# Mutating a minibinder against a Bacillaceae 2Fe-2S protein

The target is a 2Fe-2S iron-sulfur cluster-binding protein from Bacillaceae.

Target sequence: MKKDASARKDSFPSAPIEKKKPQKRPMKSVRPDVKNQRIVLSQKGNKYYVQPEKGKVLLDAALKQSQDVDYKCRKGTCGKCAVTVESGKDWLMPPSEREQSRLKEQVNKGVRLACQAVTR

Starting binder sequence: SNELYYLIRKIERYAKIRTRRALRYIMKYLKKIEKIVKKKKKFLYILRYFYNNIKEAIEKELPLERVYRLVYDVIYWLRRRAPAILNQ

Predicted starting complex, target first:
């Protein structure tokens, strides 16, 4: 419940009453071969699988698809949303100036800021 | 200064061929550009990002369309940054 699909910052007082969840979770995969069009991320020992959604921020796509990537500021400053891209790097636009500034040489190791990276 | 633009043009010409064989030349020219950029860490880190991503895509035998998407990303970036790389 608290961590399921919700992408919350440090909460200030308890969140308002949990709203009724919309409908169901997104389907896991529409087709067996969709694997070629997905981004595989790792963060803190967990793996996440995200289908690219053209023009969408990587974090937003992940959360919409029930992949609970950790984050905090959403501004690219705190680094909490840092992920390593294990595969599917070609589905991401190049690193933004914010990402380059915050991550510097870590970009070479496949690290991106999920809250700043944009899927193509 | 002329060497950087020459190398960018060579990469662009090979990218228009869009074959797996042309990628060998593109990667060779990107390495030559790396030597030009070497003293400017800011540009070096992002150039290596592009190089390594293209290299990985080639090694994983991704469809050429996806590989060349990455090639055009680095072409665009090089064109934007060439004056700054040359301290112009």
């Amino acid at each position: 419940m608290k961590k399921d699909a919700s992408a919350r910052k440090d909460s200030f007082p308890s969140a308002p009453i949990e709203k009724k969840k919309p409908q169901k979770r997104p389907m896991k995969s529409v087709r067996p071969d969709v694997k070629n069009q997905r981004i595989v991320l790792s963060q803190k020992g967990n793996k996440y699988y995200v289908q690219p959604e053209k023009g969408k921020v990587l974090l937003d796509a992940a959360l919409k698809q029930s992949q609970d990537v950790d984050y905090k500021c959403r501004k690219g400053t705190c680094g909490k949303c840092a992920v390593t891209v294990e595969s599917g790097k070609d589905w991401l636009m190049p690193p933004s100036e914010r990402e380059q500034s915050r991550l510097k040489e870590q970009v070479n190791k496949g690290v991106r800021l999920a809250c700043q990276a944009v899927t193509r | 200064s002329n060497e950087l633009y020459y190398l960018i043009r060579k990469i662009e010409r090979y990218a228009k061929i869009r074959t797996r064989r042309a990628l060998r030349y593109i990667m060779k020219y990107l390495k030559k550009i790396e030597k030009i950029v070497k003293k400017k860490k800011k540009f070096l880190y992002i150039l290596r990002y592009f190089y390594n991503n293209i290299k990985e895509a080639i090694e994983k035998e991704l469809p050429l369309e996806r590989v060349y998407r990455l090639v055009y990303d680095v072409i665009y970036w090089l064109r934007r940054r060439a004056p700054a790389i040359l301290n112009q």

All structures and effects described here are computed by a structural model, and none has been verified by measurement.

## Binder helices 3 and 4

What's the likely effect of Y49→E/E56→M on the starting binder, which is the current lead?

Prediction: A large loss in binding. In the lead, Y49 on helix 3 rests against the target's P94, P95 and V107 and hydrogen bonds to N108 and R112. E56, on the same helix, forms a salt bridge with the target's K89. The mutant has no reliable placement on the target. Losing the ring, the charge pair or both could be responsible.

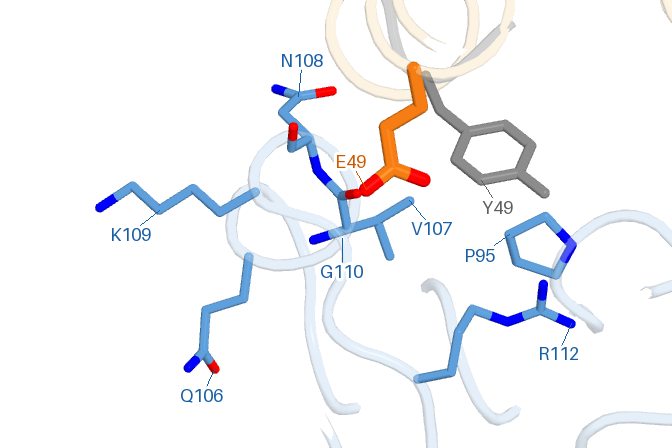
Y49→E overlaid on the lead's pose near P95, V107, N108 and R112, with the old side chain gray, the new one orange and target residues blue. Here and below, any dashes link polar atoms that lie close in one sampled model; the discussion ignores those that don't recur across predictions.

True or false: the R69→E mutant would outperform the current lead in binding the target.

Prediction: False, it would fall far behind. R69, on helix 4, forms a salt bridge with the target's D90 and lies against its R120 despite their like charges. Glutamate might seem a natural partner for R120, but it only grazes that residue. It also replaces the bridge with a negative charge near D90, which probably repels it.

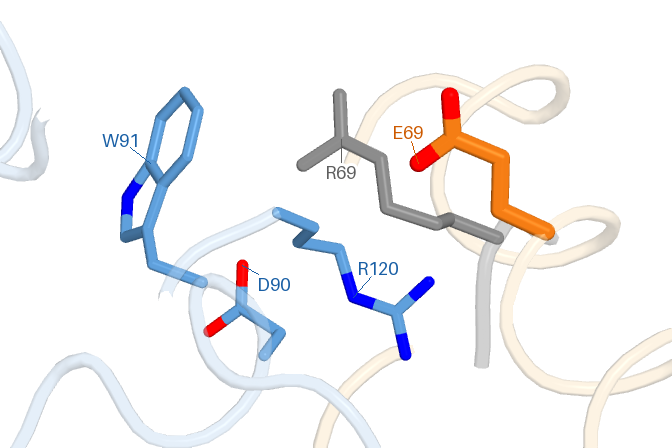
R69→E with the target's D90, W91 and R120.

How would Y49→P/D73→F change the interaction with the target?

Prediction: It would weaken it greatly. Besides removing the binder's Y49 ring, this mutant loses D73, which reaches from helix 4 to touch the target's P94 and pair with R120. The model cannot settle on a bound arrangement. Proline tends to disrupt helices and phenylalanine cannot form a salt bridge, so either mutation may be at fault.

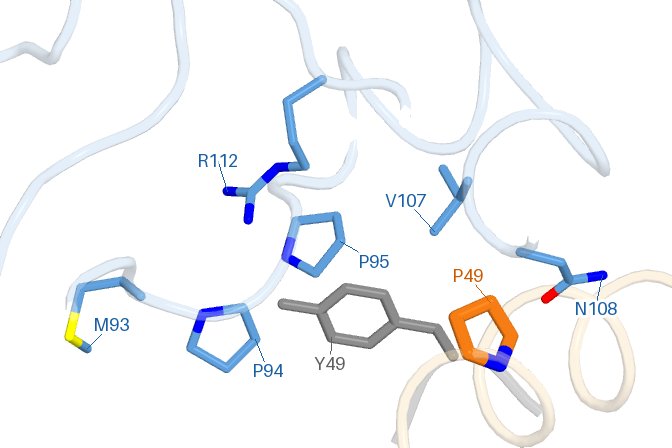
Y49→P overlaid on the lead's pose near the target's P94, P95, V107 and R112.

Is binding impaired by Y45→Q?

Prediction: Yes, it's impaired. Y45, on helix 3, lies against the target's K104 and E105. Glutamine still touches K104 and adds a hydrogen bond to its backbone, but leaves E105, while the binder's I46 loses contact with P95. A broad ring seems to be worth more here than the new hydrogen bond.

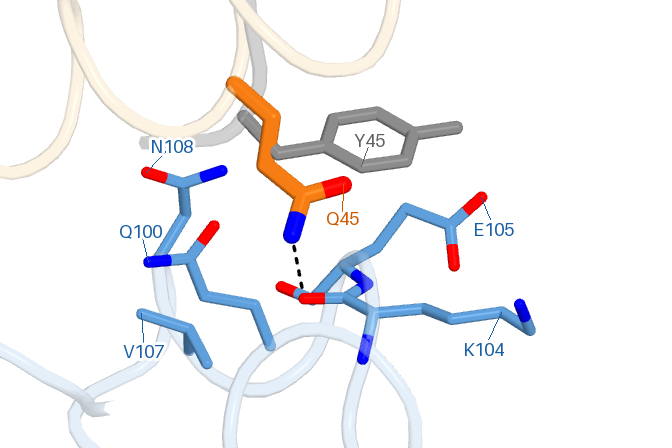
Y45→Q with the target's Q100, K104 and E105.

## The surface around the target's D90 and P95

What's the likely effect of D73→I?

Prediction: A steep drop in binding. Isoleucine keeps the aspartate's contact with the target's P94 and also touches D90 and R120, but the salt bridge to R120 is gone. Nonpolar contact with two charged residues appears to be a poor substitute for pairing with one.

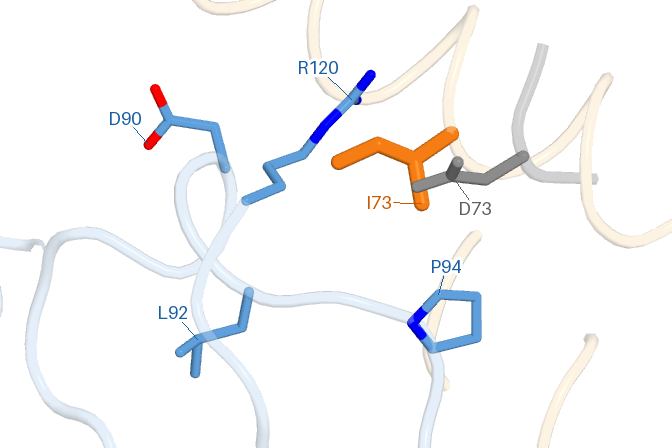
D73→I with the target's D90, P94 and R120.

True or false: the R66→Y mutant would bind the target better than the current lead.

Prediction: False, it would do much worse. From helix 4, R66 forms a salt bridge with the target's D90, nestles against D90 and W91, and hydrogen bonds to the backbone of N36. With tyrosine, no dependable complex emerges. A rigid, neutral ring presumably cannot replace arginine's combination of reach, charge and hydrogen bond donors.

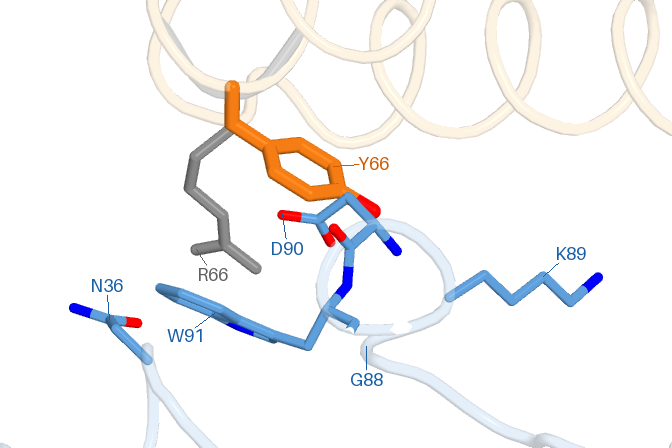
R66→Y overlaid on the lead's pose near the target's N36, D90 and W91.

How would L70→K change the interaction with the target?

Prediction: It likely wouldn't change it. L70, on helix 4, leans on the target's D90, and lysine turns that contact into a salt bridge. D90 already pairs with the binder's R66 and R69, so another positive partner may add little. Other contacts come and go with no net benefit, and the lead keeps its leucine.

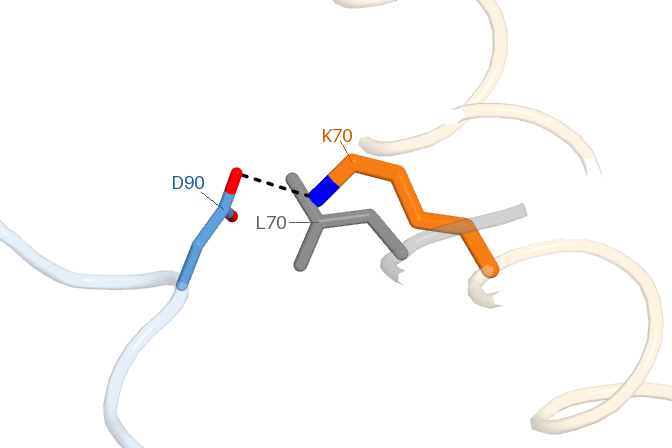
L70→K with the target's D90.

Is binding impaired by I46→M?

Prediction: Not at all; it's enhanced. Methionine on helix 3 meets the same target residues as isoleucine, P95 and Q100. Next door, the binder's Y45 gains contact with V107 and a backbone hydrogen bond to N108, although Y49 loses its bond to R112. The flexible, unbranched side chain may let the helix settle more comfortably, but the contacts alone don't establish this. The mutant becomes the current lead.

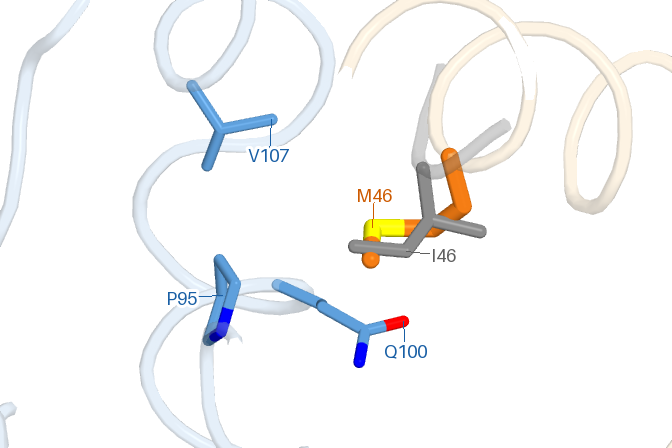
I46→M with the target's P95, Q100 and V107.

## The target's charged residues K89, D90, E97 and R120

What's the likely effect of E56→L?

Prediction: A major loss in binding. The glutamate's salt bridge to the target's K89 disappears, and leucine finds no lasting contact in its place. The binder also shifts on the target, with its R66 fitting less closely against D90. This suggests that the charge pair helps hold helix 3 in position.

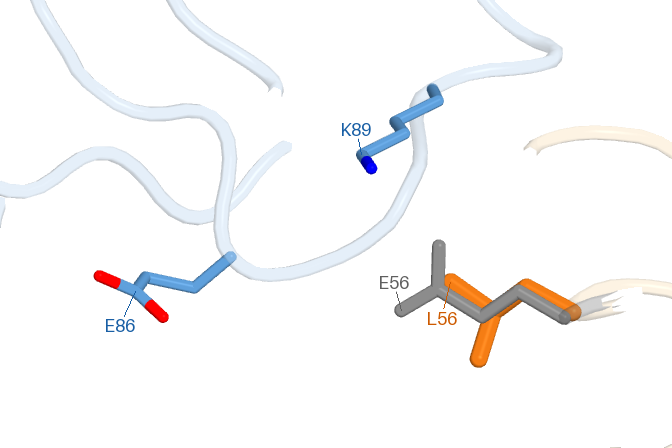
E56→L with the target's E86 and K89.

True or false: the N53→F mutant would outperform the current lead.

Prediction: False, it would bind far less well. In the lead, N53 on helix 3 only brushes the target's K89. Phenylalanine presses against both K89 and D90, while the binder's R69 loses its bridge to D90 and Y45 lets go of V107 and N108. The bulky ring seems to add contact at the expense of better interactions elsewhere.

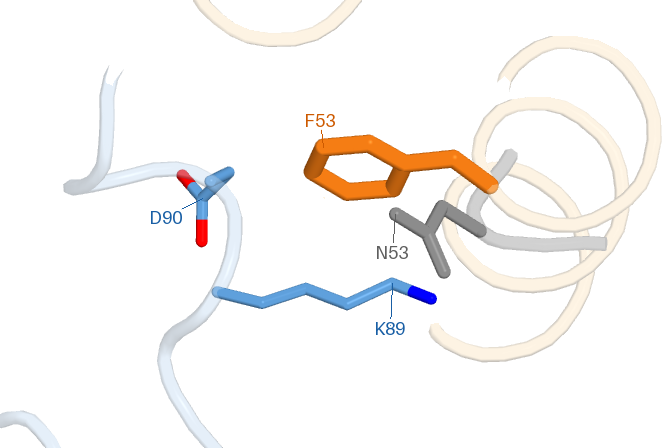
N53→F with the target's K89 and D90.

How would R66→K change the interaction with the target?

Prediction: It would weaken it sharply. Lysine keeps the salt bridge to the target's D90 but lacks arginine's snug fit against that residue. The binder's R69 also loses its bridge to D90, and L70 loses its contact there. Charge alone is apparently insufficient, and arginine's flat guanidinium group may help organize this patch.

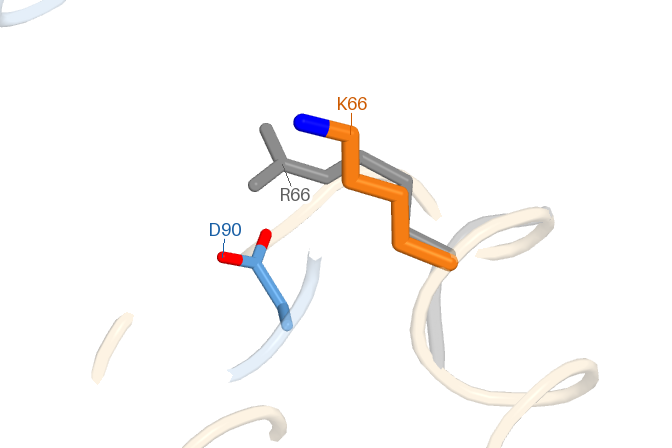
R66→K with the target's D90, the earlier binder overlaid on the mutant's pose.

Is binding impaired by D73→S?

Prediction: Yes, severely. Serine hydrogen bonds to the target's R120, but gives up the salt bridge and the contact with P94. The contacts of helix 3 around the target's N108 also rearrange. Neither nonpolar isoleucine nor polar serine substitutes for aspartate, which points to the negative charge as the important feature.

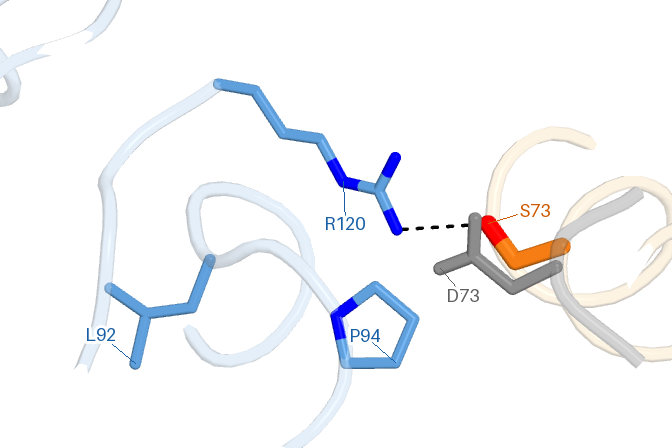
D73→S with the target's P94 and R120.

What's the likely effect of R69→I/R81→K?

Prediction: A gain in binding. Isoleucine at 69 gives up arginine's contacts with the target's D90 and W91, but stays against R120 without the like-charge repulsion. Further along helix 4, K81 preserves the salt bridge that R81 makes with the target's E97. The binder's K42 now pairs with E97 too, and R66 gains contact with W91 and a hydrogen bond to the D90 backbone.

Neither mutation is tested alone, so the credit cannot be assigned. Position 69 evidently can do without a positive charge, which suggests that glutamate's problem there is its negative one. Both mutations are carried into the new current lead.

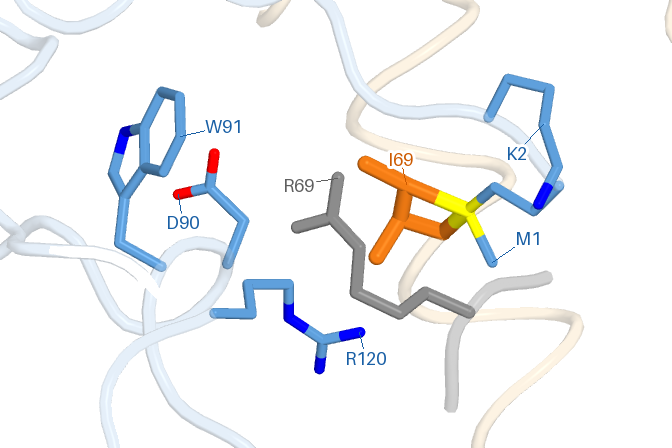
R69→I with the target's D90, W91 and R120.

## Helix 3 from the target's K89 to V107

True or false: the E56→Q mutant would bind the target better than the current lead.

Prediction: False, it would underperform by a wide margin. Glutamine has nearly the shape of glutamate and still reaches the target's K89, but with a neutral hydrogen bond in place of the salt bridge. The binder's Y45 and R66 also lose hydrogen bonds, while others form around the target's N108 and R112. Together with the leucine result, this implies that position 56 needs its charge.

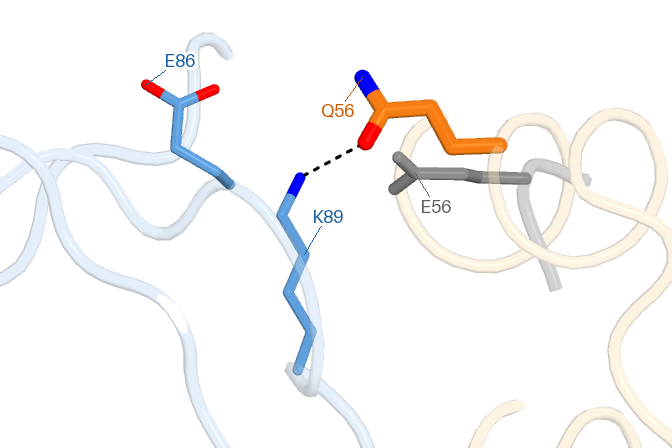
E56→Q with the target's E86 and K89.

How would N53→S change the interaction with the target?

Prediction: It would strengthen it. Serine, like asparagine, hardly meets the target's K89. Elsewhere on helix 3, R48 gains contact with the target's N108, N52 bonds to that residue's backbone and Y49 regains its bond to R112, while Y45 and Y49 give up backbone hydrogen bonds. The same new contacts appear with D73→S and E56→Q, so they don't explain the gain by themselves. A smaller side chain may simply leave more room beside K89. This mutant becomes the current lead.

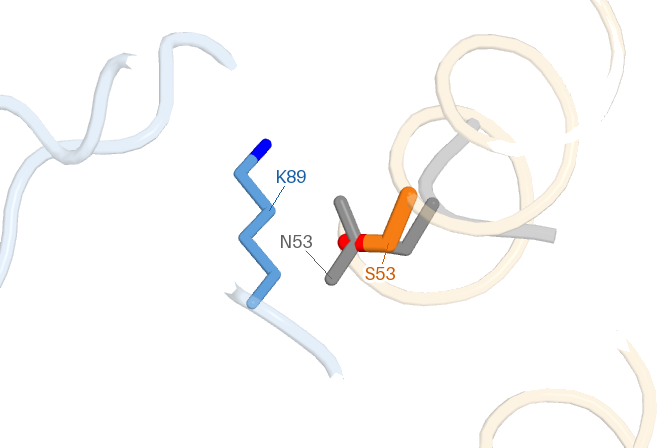
N53→S with the target's K89.

Is binding impaired by S53→K?

Prediction: Yes, greatly. Where serine only skims the target's K89, lysine would bring a long, positively charged side chain near another lysine. The model finds no convincing way to dock this mutant. Repulsion is a plausible cause, as is crowding, which would also fit the phenylalanine result.

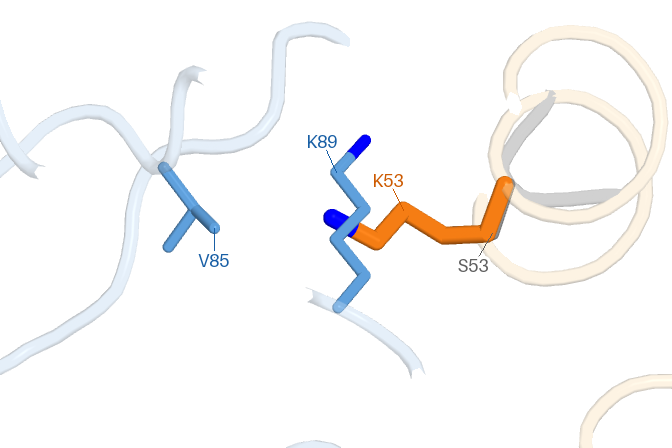
S53→K overlaid on the lead's pose near the target's V85 and K89.

What's the likely effect of Y49→K/L62→D?

Prediction: A large loss in binding. In the lead, Y49 covers the target's P95 and V107 and hydrogen bonds to R112, while L62, in a binder loop, sits at the fringe of the target's D90. The mutant's position on the target is unresolved. It loses the ring and could bring like charges near both R112 and D90, but these effects cannot be separated.

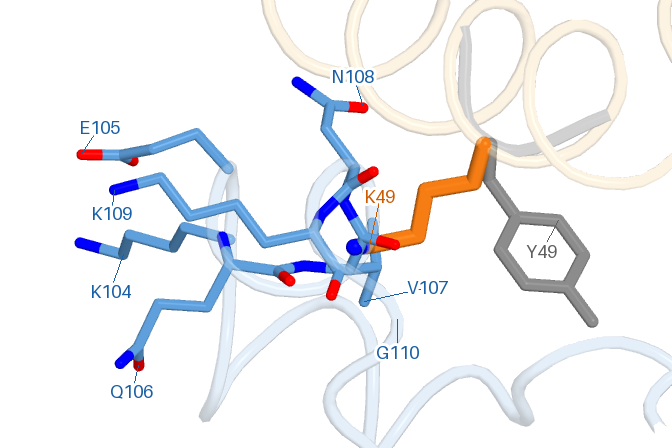
Y49→K overlaid on the lead's pose near the target's E105, V107 and N108.

## What the target wants from a binder

The best design carries I46→M/N53→S/R69→I/R81→K. It is predicted to bind far better than the starting binder, and its interface is modelled with confidence.

Final binder sequence: SNELYYLIRKIERYAKIRTRRALRYIMKYLKKIEKIVKKKKKFLYMLRYFYNSIKEAIEKELPLERVYILVYDVIYWLRRKAPAILNQ

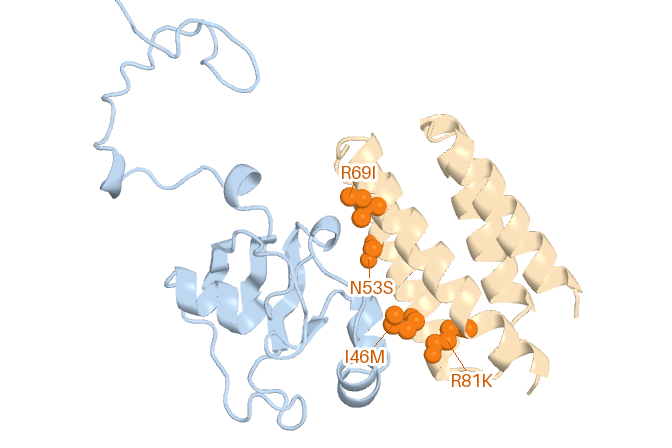
The final complex, with the target pale blue, the binder pale orange and the side chains that differ from the start as orange spheres.

The predictions favor keeping three charged anchors on the binder: E56 for the target's K89, R66 for D90 and D73 for R120. Neutral replacements at 56 and 73 fare badly even when they retain a hydrogen bond, and at 66 even lysine falls well short of arginine.

On helix 3, they favor Y45 against the target's K104 and E105, methionine at 46 against P95 and Q100, and a small serine at 53 beside K89. Y49, over P95 and V107, looks worth keeping, though it is only ever replaced alongside another mutation. The binder's F50 rests on the target's P94 but goes untested.

On helix 4, the model prefers isoleucine at 69 against the target's R120 together with lysine at 81 opposite E97, and it accepts either leucine or lysine at 70.

The predictions argue against an acid at 69, bulky or positive side chains at 53, and trading an anchor's salt bridge for more nonpolar contact.